User: A helix glutamate, flanked by exposed hydrophobic side chains, marks a site on a DUF2493 domain-containing protein from Xanthocytophaga.

The target sequence is: MRLAITGSRSIQECAELQEELERLPITEMIHGGAAGVDQLAAAWAISKGIKVTEIKPDYTTYGAGAPHIRNSEIVKQADKVLACWDGESKGTASTIKKAEANGKLLKVITYKPEKQIEQPPEQLELW

The starting nanobody is: QVQLQESGGGLVQPGGSLRLSCAASGTTIRENPMGWYRQAPGKERELVASIVTESLIIYAESVEGRFTISRDNVKNTLYLQMNSLKPEDTAMYYCRDGYYDSWGQGTQVTVSS

Computed backbone of the complex, before any changes:
Amino acid sequence: MRLAITGSRSIQECAELQEELERLPITEMIHGGAAGVDQLAAAWAISKGIKVTEIKPDYTTYGAGAPHIRNSEIVKQADKVLACWDGESKGTASTIKKAEANGKLLKVITYKPEKQIEQPPEQLELW
Amino acid sequence: QVQLQESGGGLVQPGGSLRLSCAASGTTIRENPMGWYRQAPGKERELVASIVTESLIIYAESVEGRFTISRDNVKNTLYLQMNSLKPEDTAMYYCRDGYYDSWGQGTQVTVSS
Repeated sequence: MRLAITGSRSIQECAELQEELERLPITEMIHGGAAGVDQLAAAWAISKGIKVTEIKPDYTTYGAGAPHIRNSEIVKQADKVLACWDGESKGTASTIKKAEANGKLLKVITYKPEKQIEQPPEQLELW
Repeated sequence: QVQLQESGGGLVQPGGSLRLSCAASGTTIRENPMGWYRQAPGKERELVASIVTESLIIYAESVEGRFTISRDNVKNTLYLQMNSLKPEDTAMYYCRDGYYDSWGQGTQVTVSS
């Protein structure tokens, strides 16, 4: 199974994510190269010898629309999408909606990190 | 083994209402993305509505404001209330459990004069 991972940048650890990944027959992991969930999943996949594919936004070609195009490409290449979401990040919510619309959303793990990991008032996730 | 059983479809006049039900067994629908999809003859299956999490509900633009998805976690049943029905809503309606990628057999909705 080609599994895409999407999730909030604010999530620096998530035991439930690792538990789900251990259950799934993953042959390739696809992610967007963002902080947080993407890096947790990529590190896990590398430790298991699973092929990792990173799809970054192409700002040169698409400008401000690049994250949207990248997220659509991630959903297109994957067989299933697994999300780990803080309940707030809009980029993750957008990818969840794309995956569900295409019948590819497997699960959303909702996890809110503890307050020790503060987001500055002006910090925003890319969409 | 996951089983999904849809019911509540039928023939209705434009402007009418129907309520679809999807009874689930072998899964706890509260924990999974649960959705309604539809397929008209000659068209691809499309998402109608989904409860993805407690706080994230998705509707197709074509049904927003007319359809309401809900669930009863005690009865393990997913619902679709369809109001102000239009001929364009005519399709086979399917319930889906996203985690197991499981589909029901479908229930036909026909909106015709």

How do they meet?

Advisor: That glutamate is target Glu100, which hydrogen-bonds to binder Ser50. The binder's CDR2 loop covers target Trp85, Ile96 and Val108, while CDR3 reaches Glu20 and Lys80. Numbering is sequential, not by an antibody scheme. All structures and binding effects here are computed predictions, not lab measurements. Each candidate is compared with the template, the best design so far.

User: What do T53V and L56P do in CDR2?

Advisor: They bring a large predicted loss. In the template, binder Thr53 rests on target Val108, and Leu56 against target Trp85 and Ile96. The candidate has no reliable placement. Proline may remove hydrophobic contact and distort the loop, but the two changes cannot be judged separately.

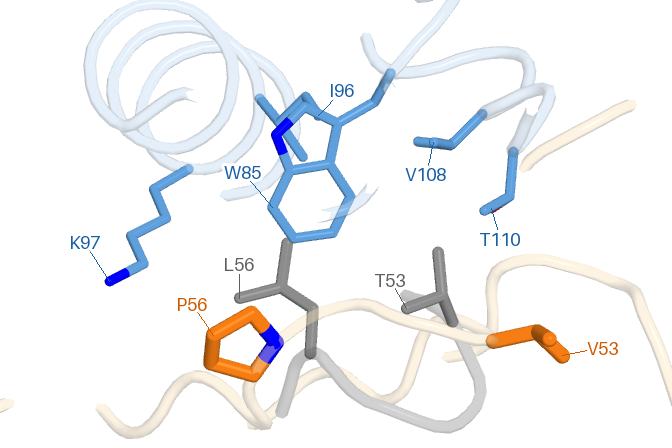
T53V and L56P are overlaid on the template's pose, with old side chains gray, new ones orange, and target residues including Trp85, Ile96 and Val108 blue. These views use one predicted model apiece and draw its polar contacts as dashes; the text goes by what most predictions agree on, which may be fewer bonds.

User: What about Y99R in CDR3?

Advisor: The predicted effect is strongly negative. Binder Tyr99 hydrogen-bonds to target Glu20 and lies against Leu106 and Lys107. Arginine forms a salt bridge with Glu20, but loses the packing and brings positive charge near Lys107. The new ion pair apparently cannot replace what the ring provides.

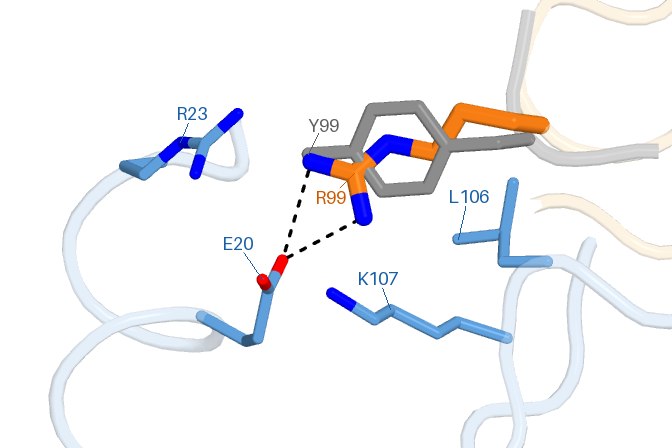
Y99R is shown with target Glu20, Leu106 and Lys107.

User: And Y99V with D101L, also in CDR3?

Advisor: This pair is expected to hurt badly. Valine lacks the hydroxyl that binder Tyr99 offers target Glu20, and leucine cannot keep Asp101's salt bridge to target Lys80. Either loss could matter, though the candidate's own contacts are too uncertain to tell.

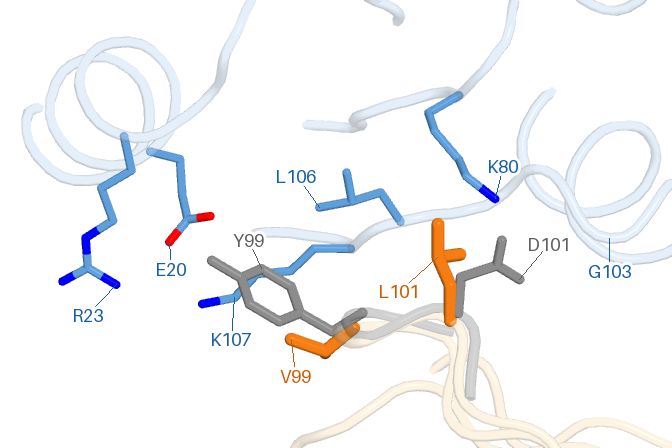
Y99V and D101L are superimposed on the template's pose near target Glu20, Lys80 and Leu106.

User: How do G98L and D101E fare?

Advisor: They are predicted to destabilize the complex greatly, and no clear arrangement emerges. Binder Gly98 in CDR3 only grazes target Leu105 and Leu106. Leucine might crowd that spot or restrict the backbone, while glutamate keeps Asp101's charge but changes its reach toward target Lys80.

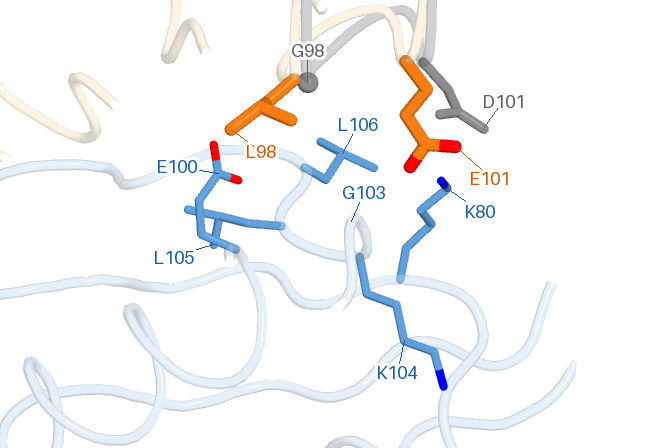
G98L and D101E are laid over the template's pose beside target Lys80, Leu105 and Leu106.

User: What follows from S50E and V52D in CDR2?

Advisor: A large predicted loss follows. Binder Ser50 and Val52 both touch target Glu100, and the valine also meets Leu105 and Val108. The candidate cannot be placed with confidence, but two new carboxylates would plausibly repel Glu100 and be costly to bury.

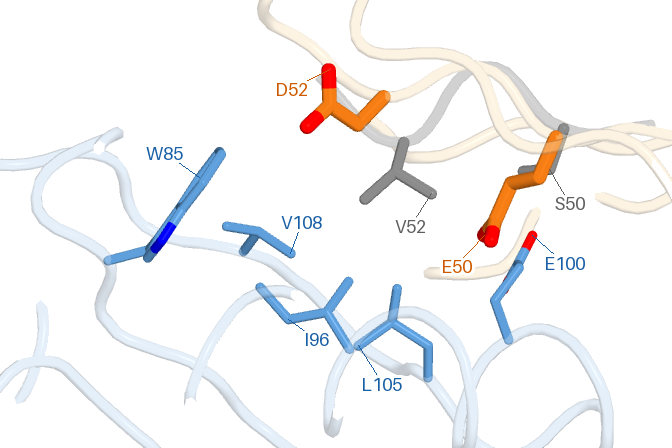
S50E and V52D are overlaid on the template's pose near target Glu100, Leu105 and Val108.

User: What does D101F do alone?

Advisor: It is expected to hurt severely, and leaves the binding geometry unresolved. Phenylalanine cannot reproduce the salt bridge from binder Asp101 to target Lys80. This single change shows that the position is sensitive, perhaps through charge, size or its influence on CDR3's shape.

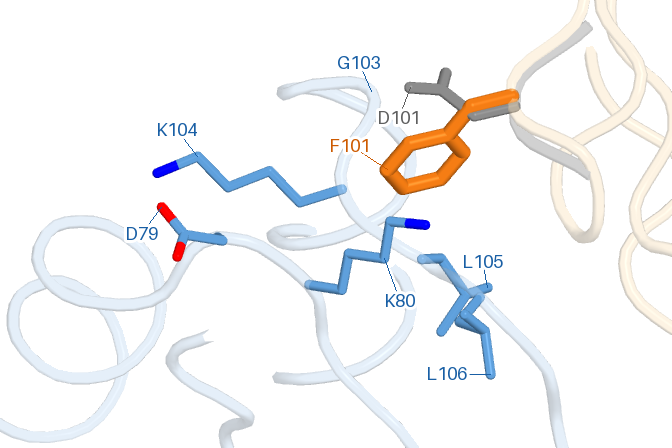
D101F appears with target Asp79, Lys80 and Gly103.

User: How about S55T in CDR2 with G98N?

Advisor: The predicted effect is negative. Binder residue 55 only brushes target Trp85 as either serine or threonine. Asn98 adds hydrogen bonds to target Glu100 and the Leu105 backbone, but binder Leu47, Val52 and Asp101 lose their packing on target Ala101, Glu100 and Lys80, respectively. Those losses may outweigh the new bonds.

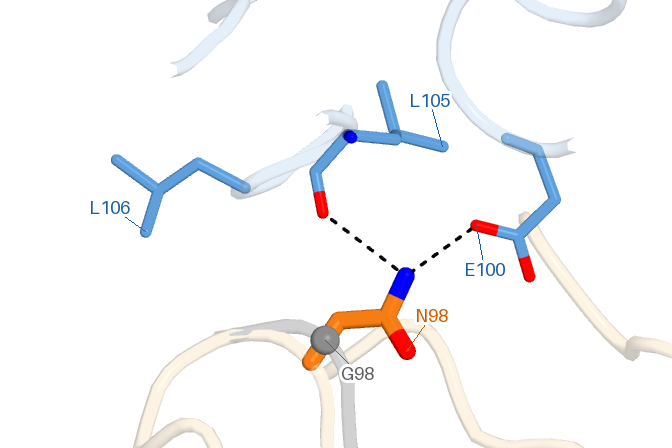
G98N is shown beside target Glu100, Leu105 and Leu106.

User: What happens with I58V?

Advisor: It is predicted to destabilize the complex sharply. Binder Ile58 in CDR2 lies against target Lys97 and Glu100, whereas valine, just one carbon smaller, scarcely reaches Lys97. Charged residues have hydrocarbon stems that can support packing, and isoleucine seems to have the reach to use them.

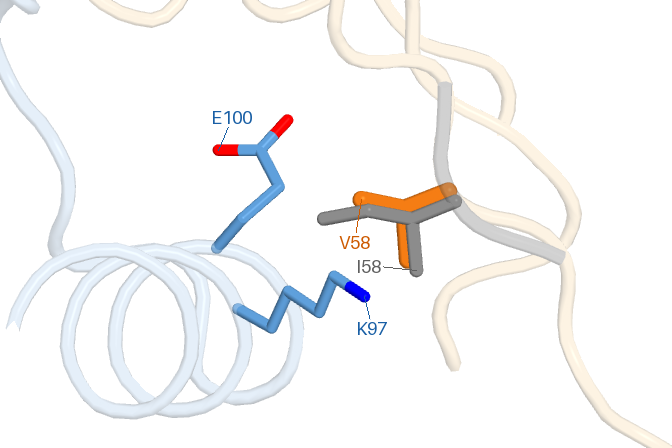
I58V is drawn with target Lys97 and Glu100.

User: And S50R together with I58W?

Advisor: The predicted loss is large, with no trustworthy pose. Binder Ser50 and Ile58 already sit against target Glu100. Arginine complements its charge in principle, but either bulky replacement may overfill the space against the helix.

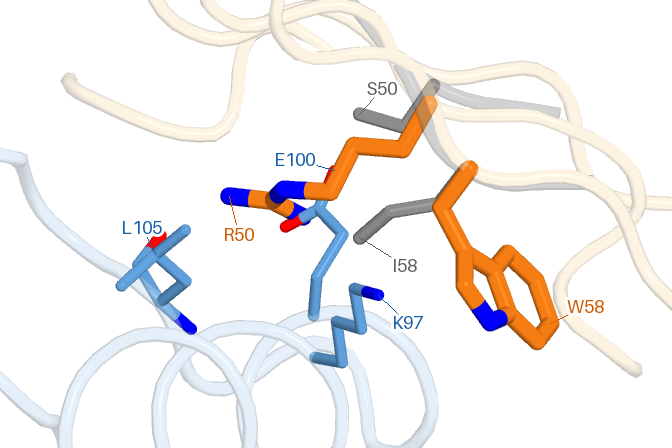
S50R and I58W are superimposed on the template's pose by target Lys97, Glu100 and Leu105.

User: What about E31D in CDR1 with R96E in CDR3?

Advisor: These are expected to hurt greatly. Binder Glu31 hardly touches target Lys107, while Arg96 hydrogen-bonds to the backbone of target Gly103 despite the like charge of nearby Lys80. Glutamate cannot donate that bond and might repel target Glu100, although no dependable structure confirms this.

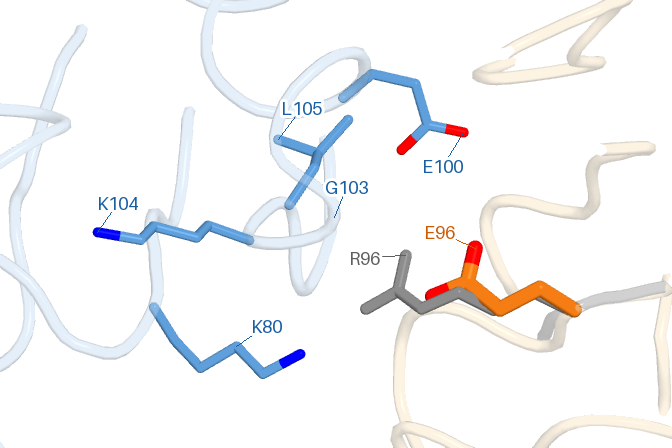
R96E appears among target Lys80, Glu100 and Gly103.

User: How do T53Y and Y99I compare with the template?

Advisor: Their predicted effect is strongly negative, and the binder's placement is uncertain. Tyrosine may be too large where binder Thr53 meets target Val108. Isoleucine stays hydrophobic, but lacks Tyr99's flat ring and its hydroxyl for target Glu20.

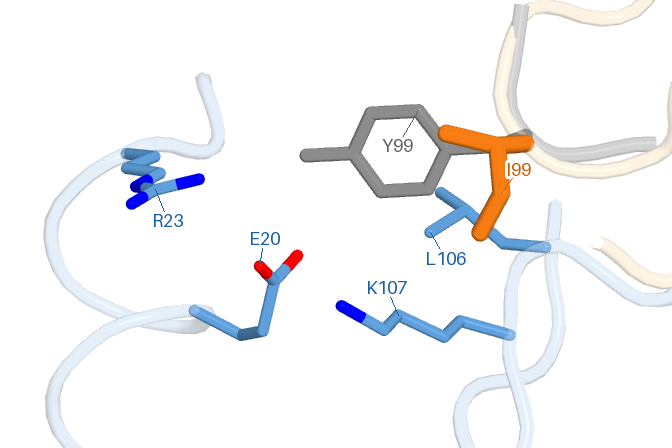
Y99I is overlaid on the template's pose near target Glu20, Leu106 and Lys107.

User: What does P33V do in CDR1?

Advisor: It gives a predicted gain, and this candidate replaces the starting design as the template. Binder Pro33 touches target Leu105, Leu106 and Lys107, while valine keeps only Leu105. Binder Val52 and Leu56 also lose contact with target Glu100 and Ile96, respectively. However, framework Tyr37 gains a hydrogen bond to target Glu100, so the binder may settle more favorably despite the reduced packing.

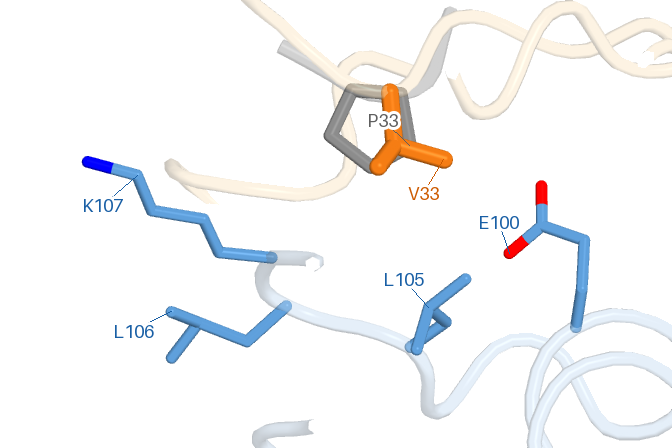
P33V is shown with target Glu100, Leu105, Leu106 and Lys107.

User: And V52I with Y99E?

Advisor: A large loss is predicted, and the binder adopts a different pose. Residue 52 moves from target Leu105 and Val108 to Trp85, Ile96 and Lys97. Binder Glu99 abandons the tyrosine's site around target Glu20 for a salt bridge with Lys97 and a backbone hydrogen bond with Lys90. Repulsion from Glu20 could drive the move, but neither change is isolated.

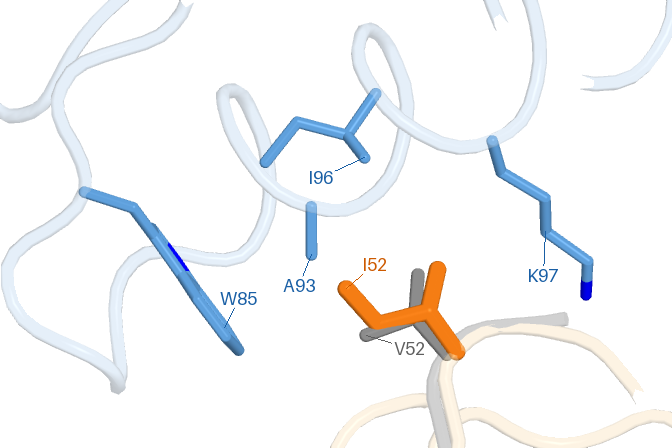
V52I is shown near target Trp85, Ile96 and Lys97, with the old binder laid onto the new pose.

User: What comes of I58T?

Advisor: It is predicted to destabilize the complex severely, leaving no convincing pose. Threonine is shorter and more polar than binder Ile58, so it probably covers target Lys97 and Glu100 poorly, in keeping with the valine result.

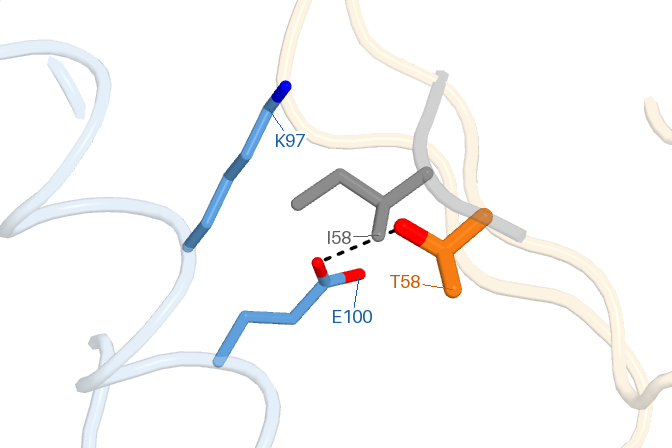
I58T appears beside target Lys97 and Glu100.

User: How about S55I with G98N?

Advisor: This pair is expected to help, and both changes join P33V in the template. Binder Ser55 has no steady contact, whereas isoleucine nestles against target Trp85 and Gly87. Asn98 again hydrogen-bonds to target Glu100 and the Leu105 backbone, and binder Leu56 regains target Ile96. In exchange, binder Tyr37 and Leu47 lose packing on target Gly103 and Ala101, and Arg96 loses a salt bridge to target Glu100.

The contrast with S55T plus G98N suggests that hydrophobic reach at position 55 matters. That earlier candidate also lacks P33V, however, so isoleucine cannot take sole credit.

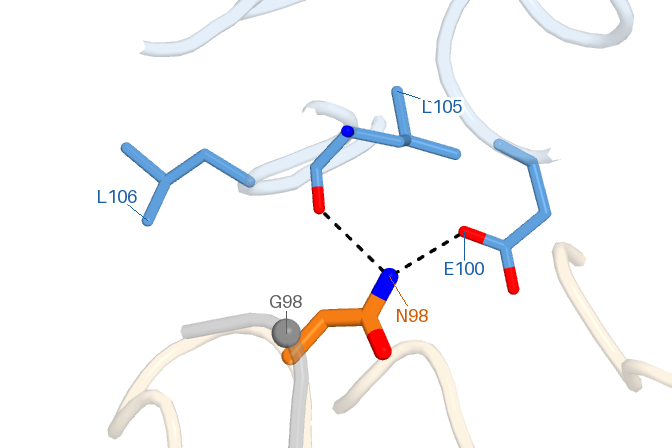
G98N is drawn with target Glu100, Leu105 and Leu106.

User: What does Y99R do on this template?

Advisor: The predicted effect is again strongly negative. Binder Tyr99's hydrogen bond to target Glu20 and its packing give way to a faint touch on Leu106. Arginine fares poorly with or without a salt bridge, which points to the value of the tyrosine's fit.

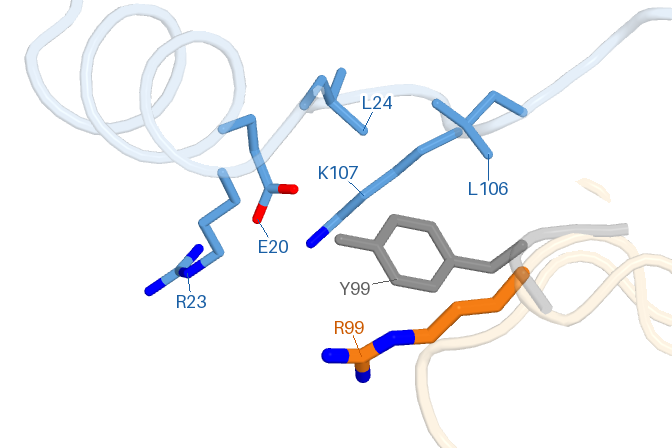
Y99R appears with target Glu20, Leu106 and Lys107.

User: What about T28I in CDR1 with V52I?

Advisor: They are predicted to stabilize the complex, and both enter the template. Binder Ile52 keeps valine's contacts with target Ile96, Leu105 and Val108 and adds Glu100, though Arg96 loses its hydrogen bond to target Gly103. Binder residue 28 makes no lasting contact before or after. Fuller packing at 52 is the likelier explanation, but an indirect effect of T28I remains possible.

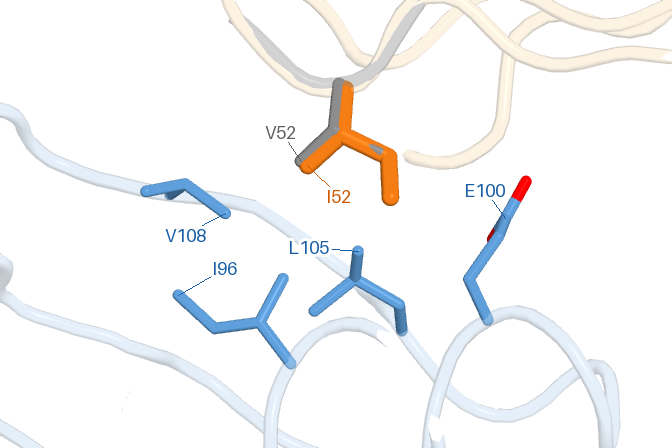
V52I is shown among target Ile96, Glu100, Leu105 and Val108.

User: And S50R with I55V?

Advisor: They bring a large predicted loss, with no reliable placement, so the template stands. Arginine may not fit where binder Ser50 bonds to target Glu100, and valine may shorten Ile55's reach to target Trp85 and Gly87. Both candidates containing S50R fare badly, but each carries another change.

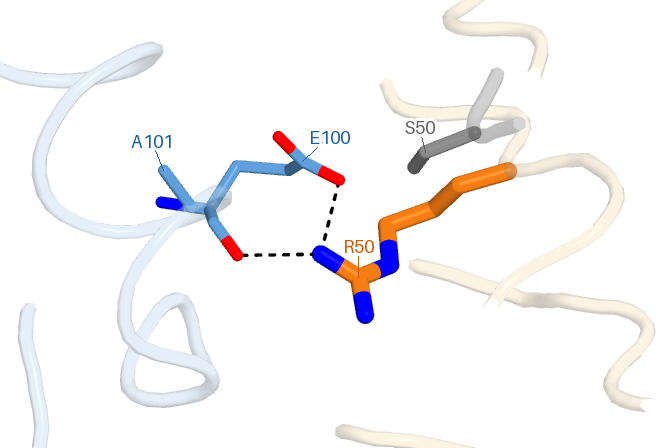
S50R is drawn beside target Glu100 and Ala101.

User: Which design comes out best overall?

Advisor: The one carrying T28I, P33V, V52I, S55I and G98N, which shows a large predicted gain over the start and a confidently modelled interface.

Its sequence is: QVQLQESGGGLVQPGGSLRLSCAASGTIIRENVMGWYRQAPGKERELVASIITEILIIYAESVEGRFTISRDNVKNTLYLQMNSLKPEDTAMYYCRDNYYDSWGQGTQVTVSS

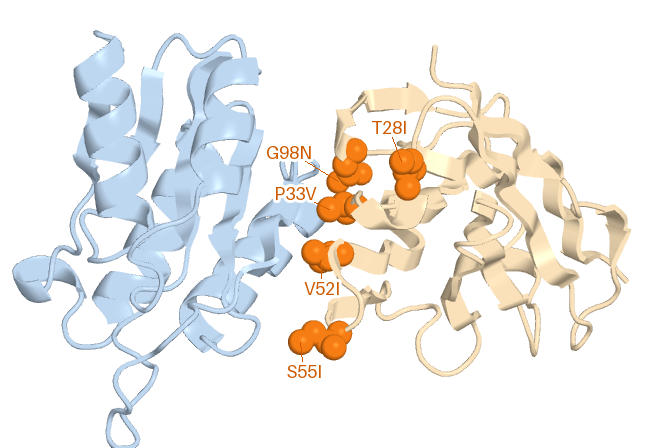
The whole final complex shows the target in pale blue and the binder in pale orange, with side chains that differ from the start as orange spheres.

User: What does this target want from a binder?

Advisor: The predictions favor a largely hydrophobic CDR2. Binder Ile52, Ile55 and Leu56, with Thr53, cover the patch formed by target Trp85, Ile96, Leu105 and Val108, and Val33 adds contact from CDR1. Binder Ile58 supplies the reach to target Lys97 and Glu100. Compact, neutral hydrogen-bond donors, binder Ser50 and Asn98, meet Glu100, while Tyr99 offers a hydroxyl to target Glu20 and a ring to Leu106 and Lys107. Keeping binder Asp101 is also favored, although it is not among the final design's main contacts.

The predictions argue against shortening binder Ile58 or replacing Tyr99. More tentatively, since the evidence comes from paired changes, they disfavor charges at 50 and 52, proline at 56 and charge reversal at 96. At this site, close fit appears to count for more than an added salt bridge.